Client: The target is a WXG100 family type VII secretion target from Planctomycetota.

Target sequence: MKDWDLNTFVAKLEMSLKKFRVTLAAVETQWNDDAYRRYQEKHLAPIEPNVRKMLDAIAKLNEVLIAAERDCGSEEKGYR

Starting minibinder: MEEESEEYREEIEEILEVIRKNARKMDKSAVDLSKHFRKYGGKLKPKTRSDMPKLMKILKEIHKIIDEIID

Predicted complex (target, then binder):
């Protein structure tokens, strides 16, 4: 039996990432200093790819967990 | 059968480590953003001052979700 719902976590992450992009866009339209904009691009721009990589890894984790349950035939085999 | 379980466990741990690595990078970006906002926040337009904390809050929410997965 799983302790958590990976699909729910993925949906929450996608929603939070969308909120991040919208909020970041609002900040960037108000940021008048090129130094601030370059800082945001350097430190903030990598965030979406990192979150995307985490989402991809979570999707792979879900597939591996499903395959493990199917191939091993028992949850008591140290599923966790 | 036990070797298959161990192979899945090892793959799961590798995937979790990728998630942890990227979460640390995200956390570092959030800390850097907070430091930048603290230094220059008074010079920002009022709307930007209100939107920057929202960004930091969103990053904290993402971190919390990831912690629930990797813990």

Consultant: All structures and binding effects discussed here are computed predictions, not measurements.

Client: The first mutant is L55I. Leu55, in the binder's second helix, rests against target Phe20, Thr23 and Leu24. What is the expected effect?

Consultant: It is expected to diminish binding, and no reliable complex emerges. Isoleucine is as hydrophobic as leucine but branches nearer the backbone, so shape probably matters here.

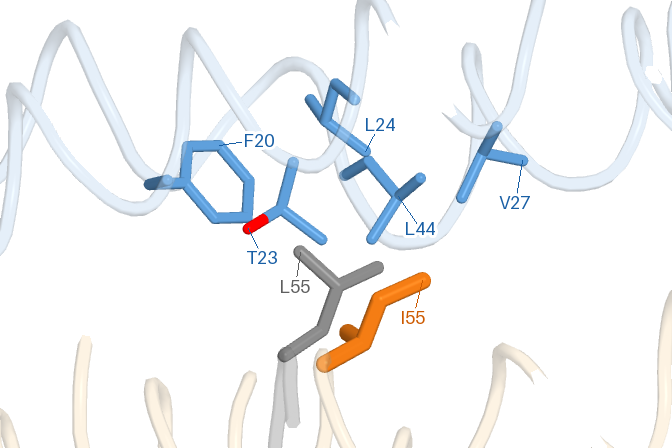
L55I near target Phe20, Thr23 and Leu24, with the old side chain gray, the new one orange and target residues blue. The close-ups each come from a single predicted structure, whose polar contacts are dashed; only those that persist from model to model count as bonds in the text.

Client: Binder Ile66 touches target Leu13 and Met54, while Asp71, at the binder's tail, has no lasting contact. Does I66Y/D71R improve on the start?

Consultant: No, predicted binding declines, and the binder's placement is uncertain. Tyrosine may be too bulky for that hydrophobic spot, though the charge reversal could also contribute.

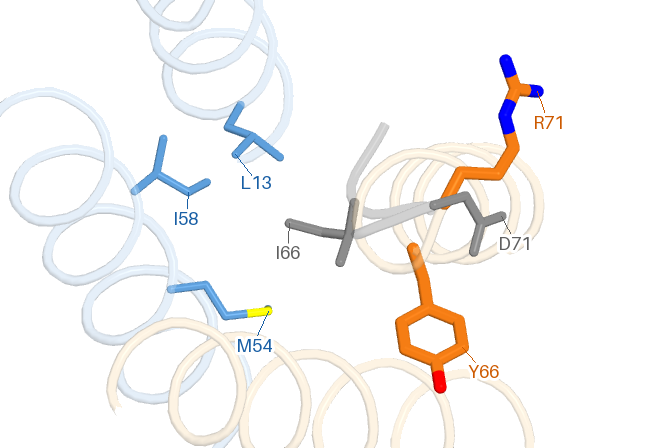
I66Y/D71R overlaid on the earlier design's pose, with target Leu13, Met54 and Ile58.

Client: How does M1R/L59A compare? Binder Met1 has no stable partner, and Leu59 lies against target Phe20 and Ile47.

Consultant: It is predicted to bind more weakly, with no dependable pose. Alanine probably leaves a gap between those hydrophobic residues, although its effect is not separated from that of Arg1.

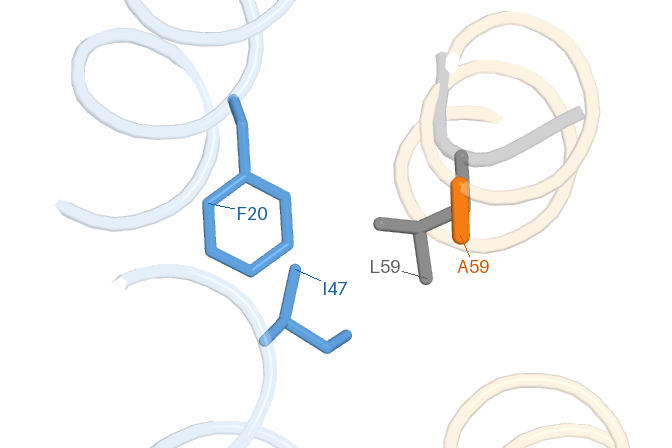
L59A beside target Phe20 and Ile47.

Client: Ile19, in the binder's first helix, meets target Met54 and Ala57, and loop residue Lys45 grazes target Gln30. What should I expect from I19F/K45N?

Consultant: Expect diminished binding. The prediction settles on no clear arrangement. A rigid ring may crowd the space at position 19, but either replacement could be responsible.

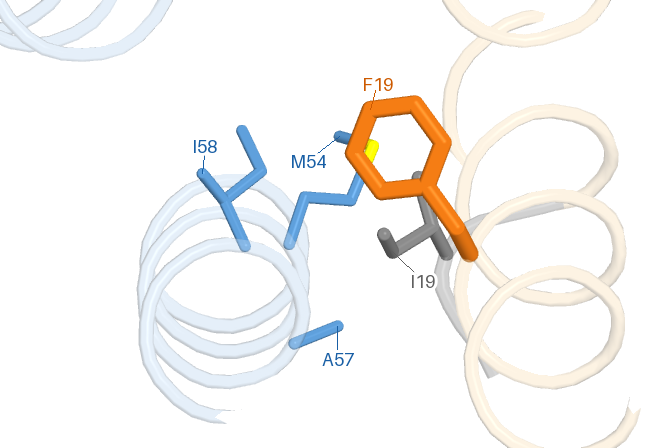
I19F with target Met54, Ala57 and Ile58.

Client: E11S/I19P changes that same isoleucine, along with binder Glu11, which leans on target Val64. Is binding improved?

Consultant: No, predicted binding falls sharply, and the complex is poorly defined. Proline lacks the backbone hydrogen a helix needs, so it probably distorts the first helix. The shorter serine may also give up the Val64 contact.

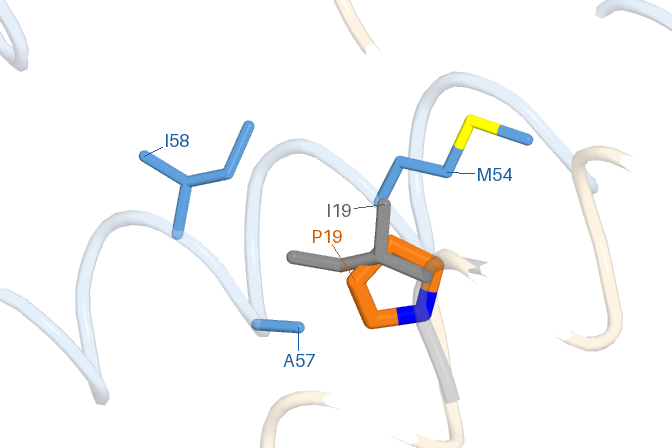
I19P with target Met54, Ala57 and Ile58.

Client: Binder Asn22 sits against target Asn50, Lys53 and Met54. Binder Asp32 hydrogen-bonds to target His43 and, through its backbone, to Tyr39. Describe how N22L/D32S binds.

Consultant: More weakly than the start, according to the model, which cannot place it reliably. Leucine removes a polar group from partly polar surroundings, and serine may not reach His43. Either could matter.

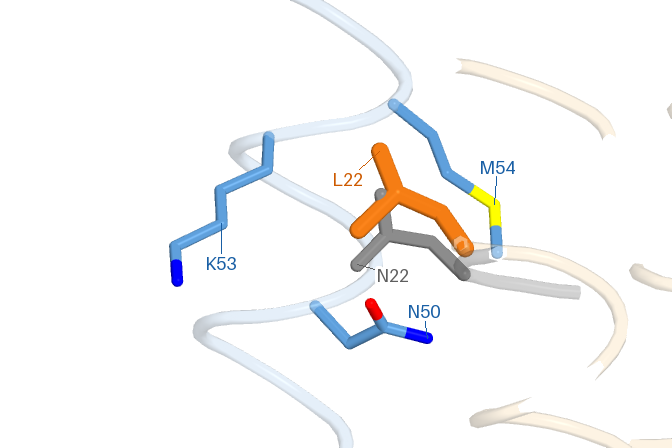
N22L among target Asn50, Lys53 and Met54.

Client: N22V/I58W alters Asn22 again, plus binder Ile58, which lies along target Ser16, Lys19 and Phe20. What effect is expected?

Consultant: A large loss of binding is expected, with no trustworthy pose. Tryptophan may be too big to fit between the helices, and valine is both nonpolar and a poor helix former. Their shares are unknown.

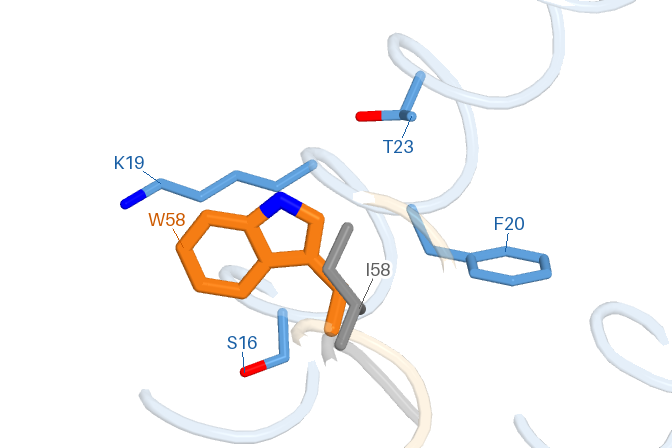
I58W facing target Ser16, Lys19, Phe20 and Thr23.

Client: Binder Ala23 only brushes target Met54, and His36 rests on target Trp31 and Tyr39. Does A23N/H36F improve binding?

Consultant: Yes, predicted binding improves, making this the best design so far. Asn23 still just brushes Met54, and Phe36 keeps both aromatic partners, which may prefer a less polar ring. Neither replacement is tested alone.

Nearby, binder Met26 gains target Ile47 and Val51, and the Asn22 backbone hydrogen-bonds to target Asn50. Binder Ile19, Asn22 and Leu33 lose touch with target Met54, Lys53 and Leu44, respectively.

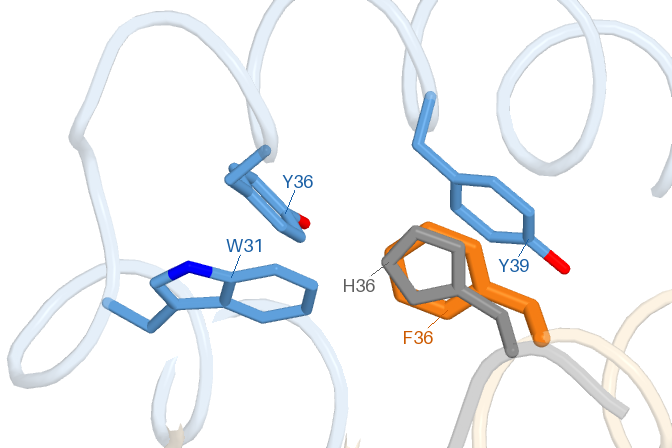
H36F beside target Trp31, Tyr36 and Tyr39.

Client: Binder Asn22 now has that backbone bond and touches target Asn50 and Met54. How does N22I compare with the best design so far?

Consultant: It is predicted to bind more weakly, and its pose is unresolved. Leucine, valine and isoleucine have all appeared here in poorer mutants, this time alone, suggesting that a polar side chain suits the neighborhood of Asn50.

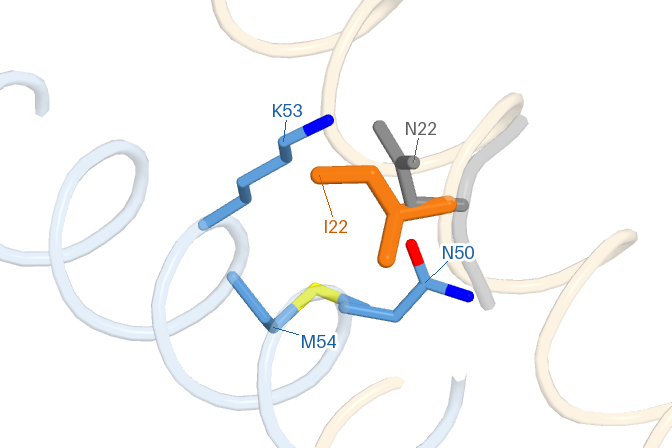
N22I near target Asn50, Lys53 and Met54.

Client: Binder Ile65 nestles against target Phe9, Lys12 and Leu13. What is expected of I65M?

Consultant: It is expected to have essentially no effect, so it is not kept. Methionine reaches the same partners, though binder Ile69 loses target Ile58. A flexible hydrophobic chain seems an adequate substitute here.

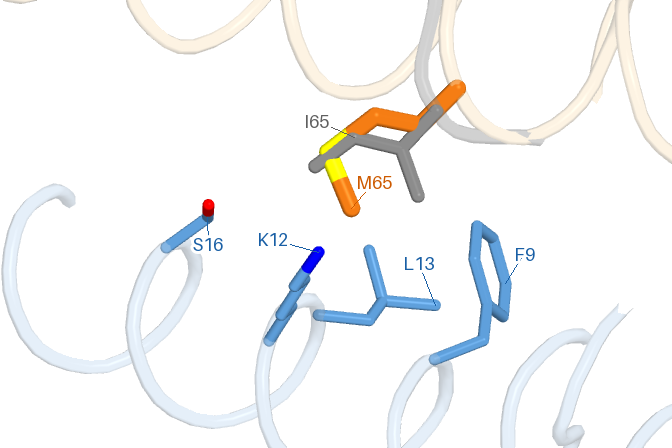
I65M with target Phe9, Lys12, Leu13 and Ser16.

Client: I65V/I66F changes that isoleucine and its neighbor, which contacts target Leu13 and Met54. Is this an improvement?

Consultant: No, modelled binding declines, without a credible complex. Valine may underfill position 65, while phenylalanine, like tyrosine earlier, may overfill position 66.

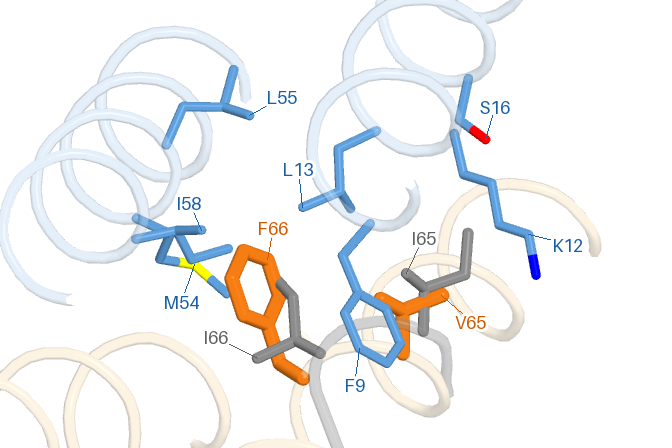
I65V/I66F with target Phe9, Lys12, Leu13, Met54 and Ile58.

Client: Ile12, in the binder's first helix, fits against target Leu61, Val64 and Leu65. How does the I12L mutant bind?

Consultant: Far more weakly than the best design so far, the prediction says, and no firm pose is found. The two side chains are isomers, so this hydrophobic patch probably depends on isoleucine's particular branching.

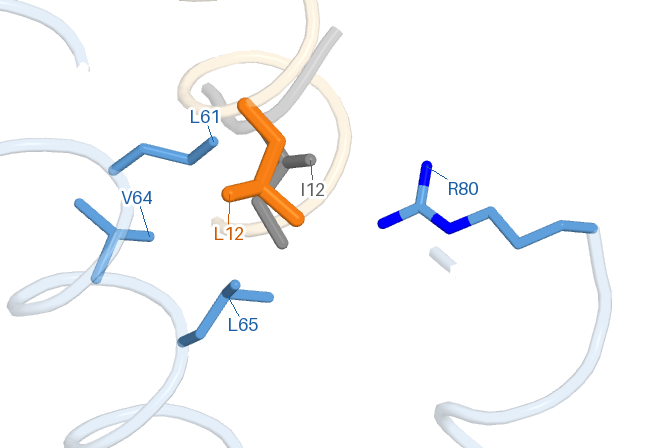
I12L beside target Leu61, Val64 and Leu65.

Client: Back at binder Ile66, against target Leu13 and Met54, what is the expected effect of I66V?

Consultant: It is expected to enhance binding, and it is carried forward. Valine keeps both partners, although binder Leu33 loses its backbone bond to target Tyr39, and Met52 loses target Trp31. The contacts do not explain the gain, but a tight space would fit both this result and those with aromatic rings.

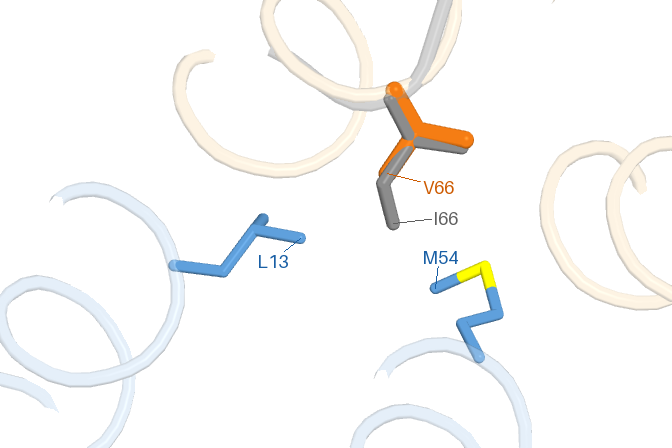
I66V next to target Leu13 and Met54.

Client: L16M/V66F replaces that valine and binder Leu16, which just reaches target Leu61. Has binding improved?

Consultant: No, it is predicted to decline. Met16 stays marginal, while Phe66 adds target Ile58 to Leu13 and Met54. However, binder Met1, Ile19 and Lys25 lose target Cys72, Ile58 and Asn50, respectively. The ring may be wedging the helices apart, though Met16 could play a part.

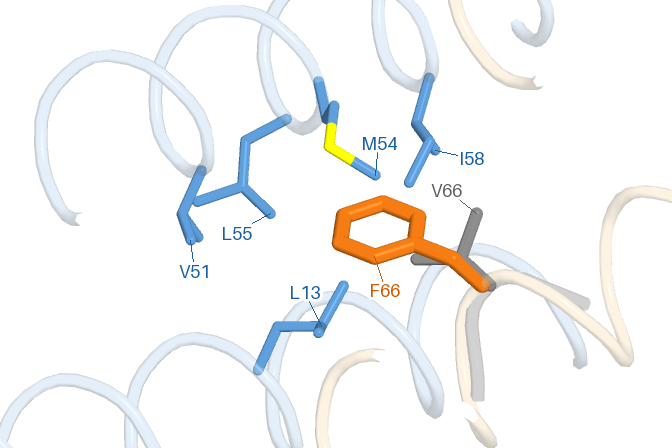
V66F among target Leu13, Val51, Met54, Leu55 and Ile58.

Client: In the best design so far, Ile19 touches target Ala57 and Ile58, and Met52 touches target Val27. Describe the binding of I19L/M52L.

Consultant: It is predicted to bind more tightly, and both replacements stay. Leu19 holds its partners and recovers Met54, whereas Leu52 only skims Val27 and Trp31. Leucine favors helices and may fill position 19 better, but the gain belongs to the pair.

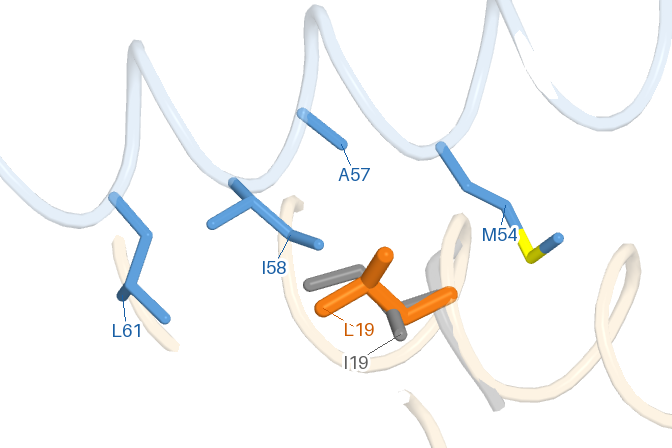
I19L with target Met54, Ala57, Ile58 and Leu61.

Client: Binder Met1 now grazes target Cys72, and Ile12 still meets target Leu61, Val64 and Leu65. What should M1A/I12L do?

Consultant: It is expected to diminish binding greatly. Ala1 faintly contacts target Glu75, and Leu12 keeps Val64 and Leu65 but misses Leu61. Since I12L alone also brings a large predicted loss, poor fit at position 12 is the likely cause.

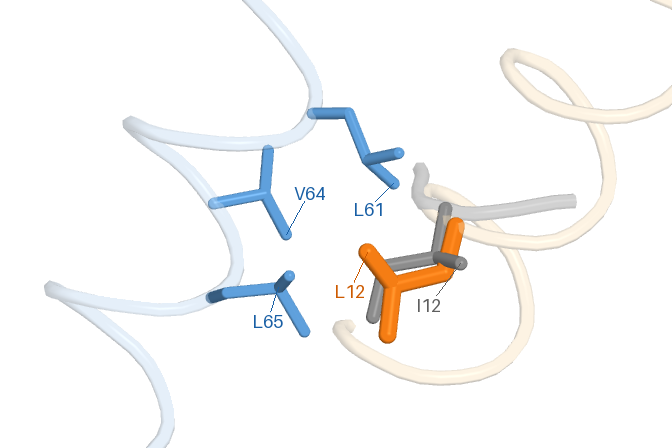
I12L facing target Leu61, Val64 and Leu65.

Client: Binder Asp51 has only glancing contact with target Thr23, Ala26 and Val27. Does D51N improve binding?

Consultant: Yes, computed binding improves, giving a new best design so far. Asn51 settles on Thr23. Binder Lys45 now rests on target Gln30, the Lys47 backbone hydrogen-bonds to that glutamine, and Thr48 bonds to the backbone of target Val27, while binder Leu44 loses target Trp31. A neutral amide is probably easier than a charge to seat against this uncharged patch.

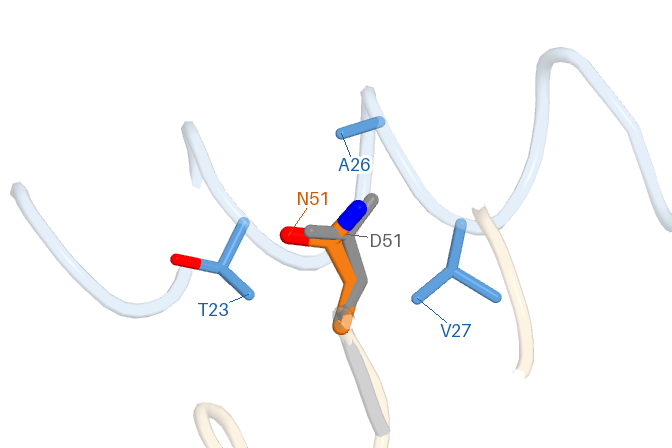
D51N near target Thr23, Ala26 and Val27.

Client: Binder Pro46 lightly touches target Gln30, and Ile58 still lies along target Ser16, Lys19 and Phe20. How does P46G/I58E compare?

Consultant: It is predicted to bind much more weakly. Gly46 has no lasting contact, and Glu58 keeps Lys19 and Phe20 but loses Ser16. Binder Thr48 gains hydrogen bonds to target Gln30, and Leu44 regains Trp31, but Lys45's packing and Lys47's bond to Gln30 disappear, as does Met1's contact with Cys72. A charge against Phe20 is probably costly, and glycine may loosen the start of the second helix.

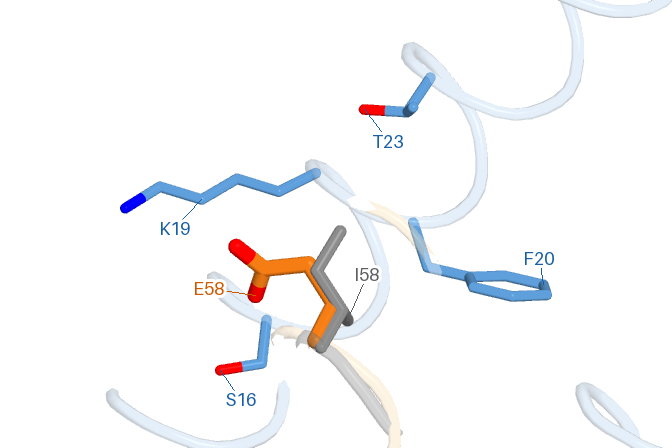
I58E beside target Ser16, Lys19, Phe20 and Thr23.

Client: Which design is best overall?

Consultant: The one carrying I19L/A23N/H36F/D51N/M52L/I66V. It is predicted to bind far better than the start, with a confidently modelled interface.

Final sequence: MEEESEEYREEIEEILEVLRKNNRKMDKSAVDLSKFFRKYGGKLKPKTRSNLPKLMKILKEIHKIVDEIID

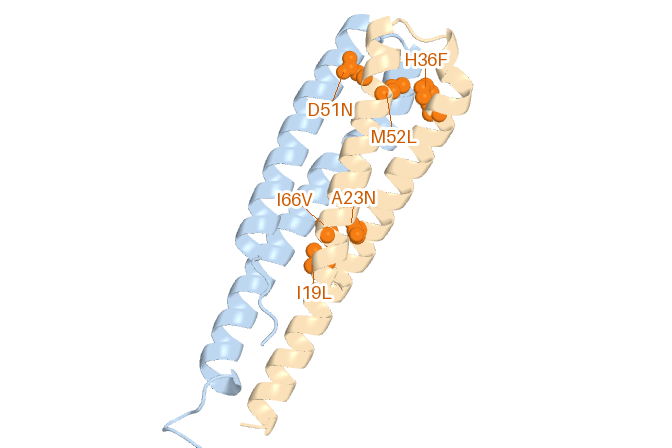
The final complex, with the target pale blue, the binder pale orange and side chains that differ from the start as orange spheres.

Client: What does this target want from a binder?

Consultant: The predictions favor two helices presenting closely fitted aliphatic side chains. On the binder's first helix, they favor isoleucine at 12 against target Leu61, Val64 and Leu65, leucine at 19 by Met54, and polar asparagine at 22 beside Asn50. Phenylalanine at 36 appears to suit target Trp31 and Tyr39, though the evidence at 19 and 36 comes from paired replacements. Binder Tyr8, Ile15, Ile62 and Ile69 also form the interface but are untested.

On the second helix, they favor neutral asparagine at 51, and Leu55, Ile58 and Leu59 around target Phe20. Position 65 accepts isoleucine or methionine near target Phe9, and position 66 prefers small valine between target Leu13 and Met54.

The clearest things to avoid are swapping leucine and isoleucine at 12 or 55 and putting isoleucine at 22. Paired replacements also argue against aromatic rings at 19, 58 and 66, proline at 19, a negative charge at 58 and alanine at 59. Across these predictions, side-chain shape seems to count for more than added bulk.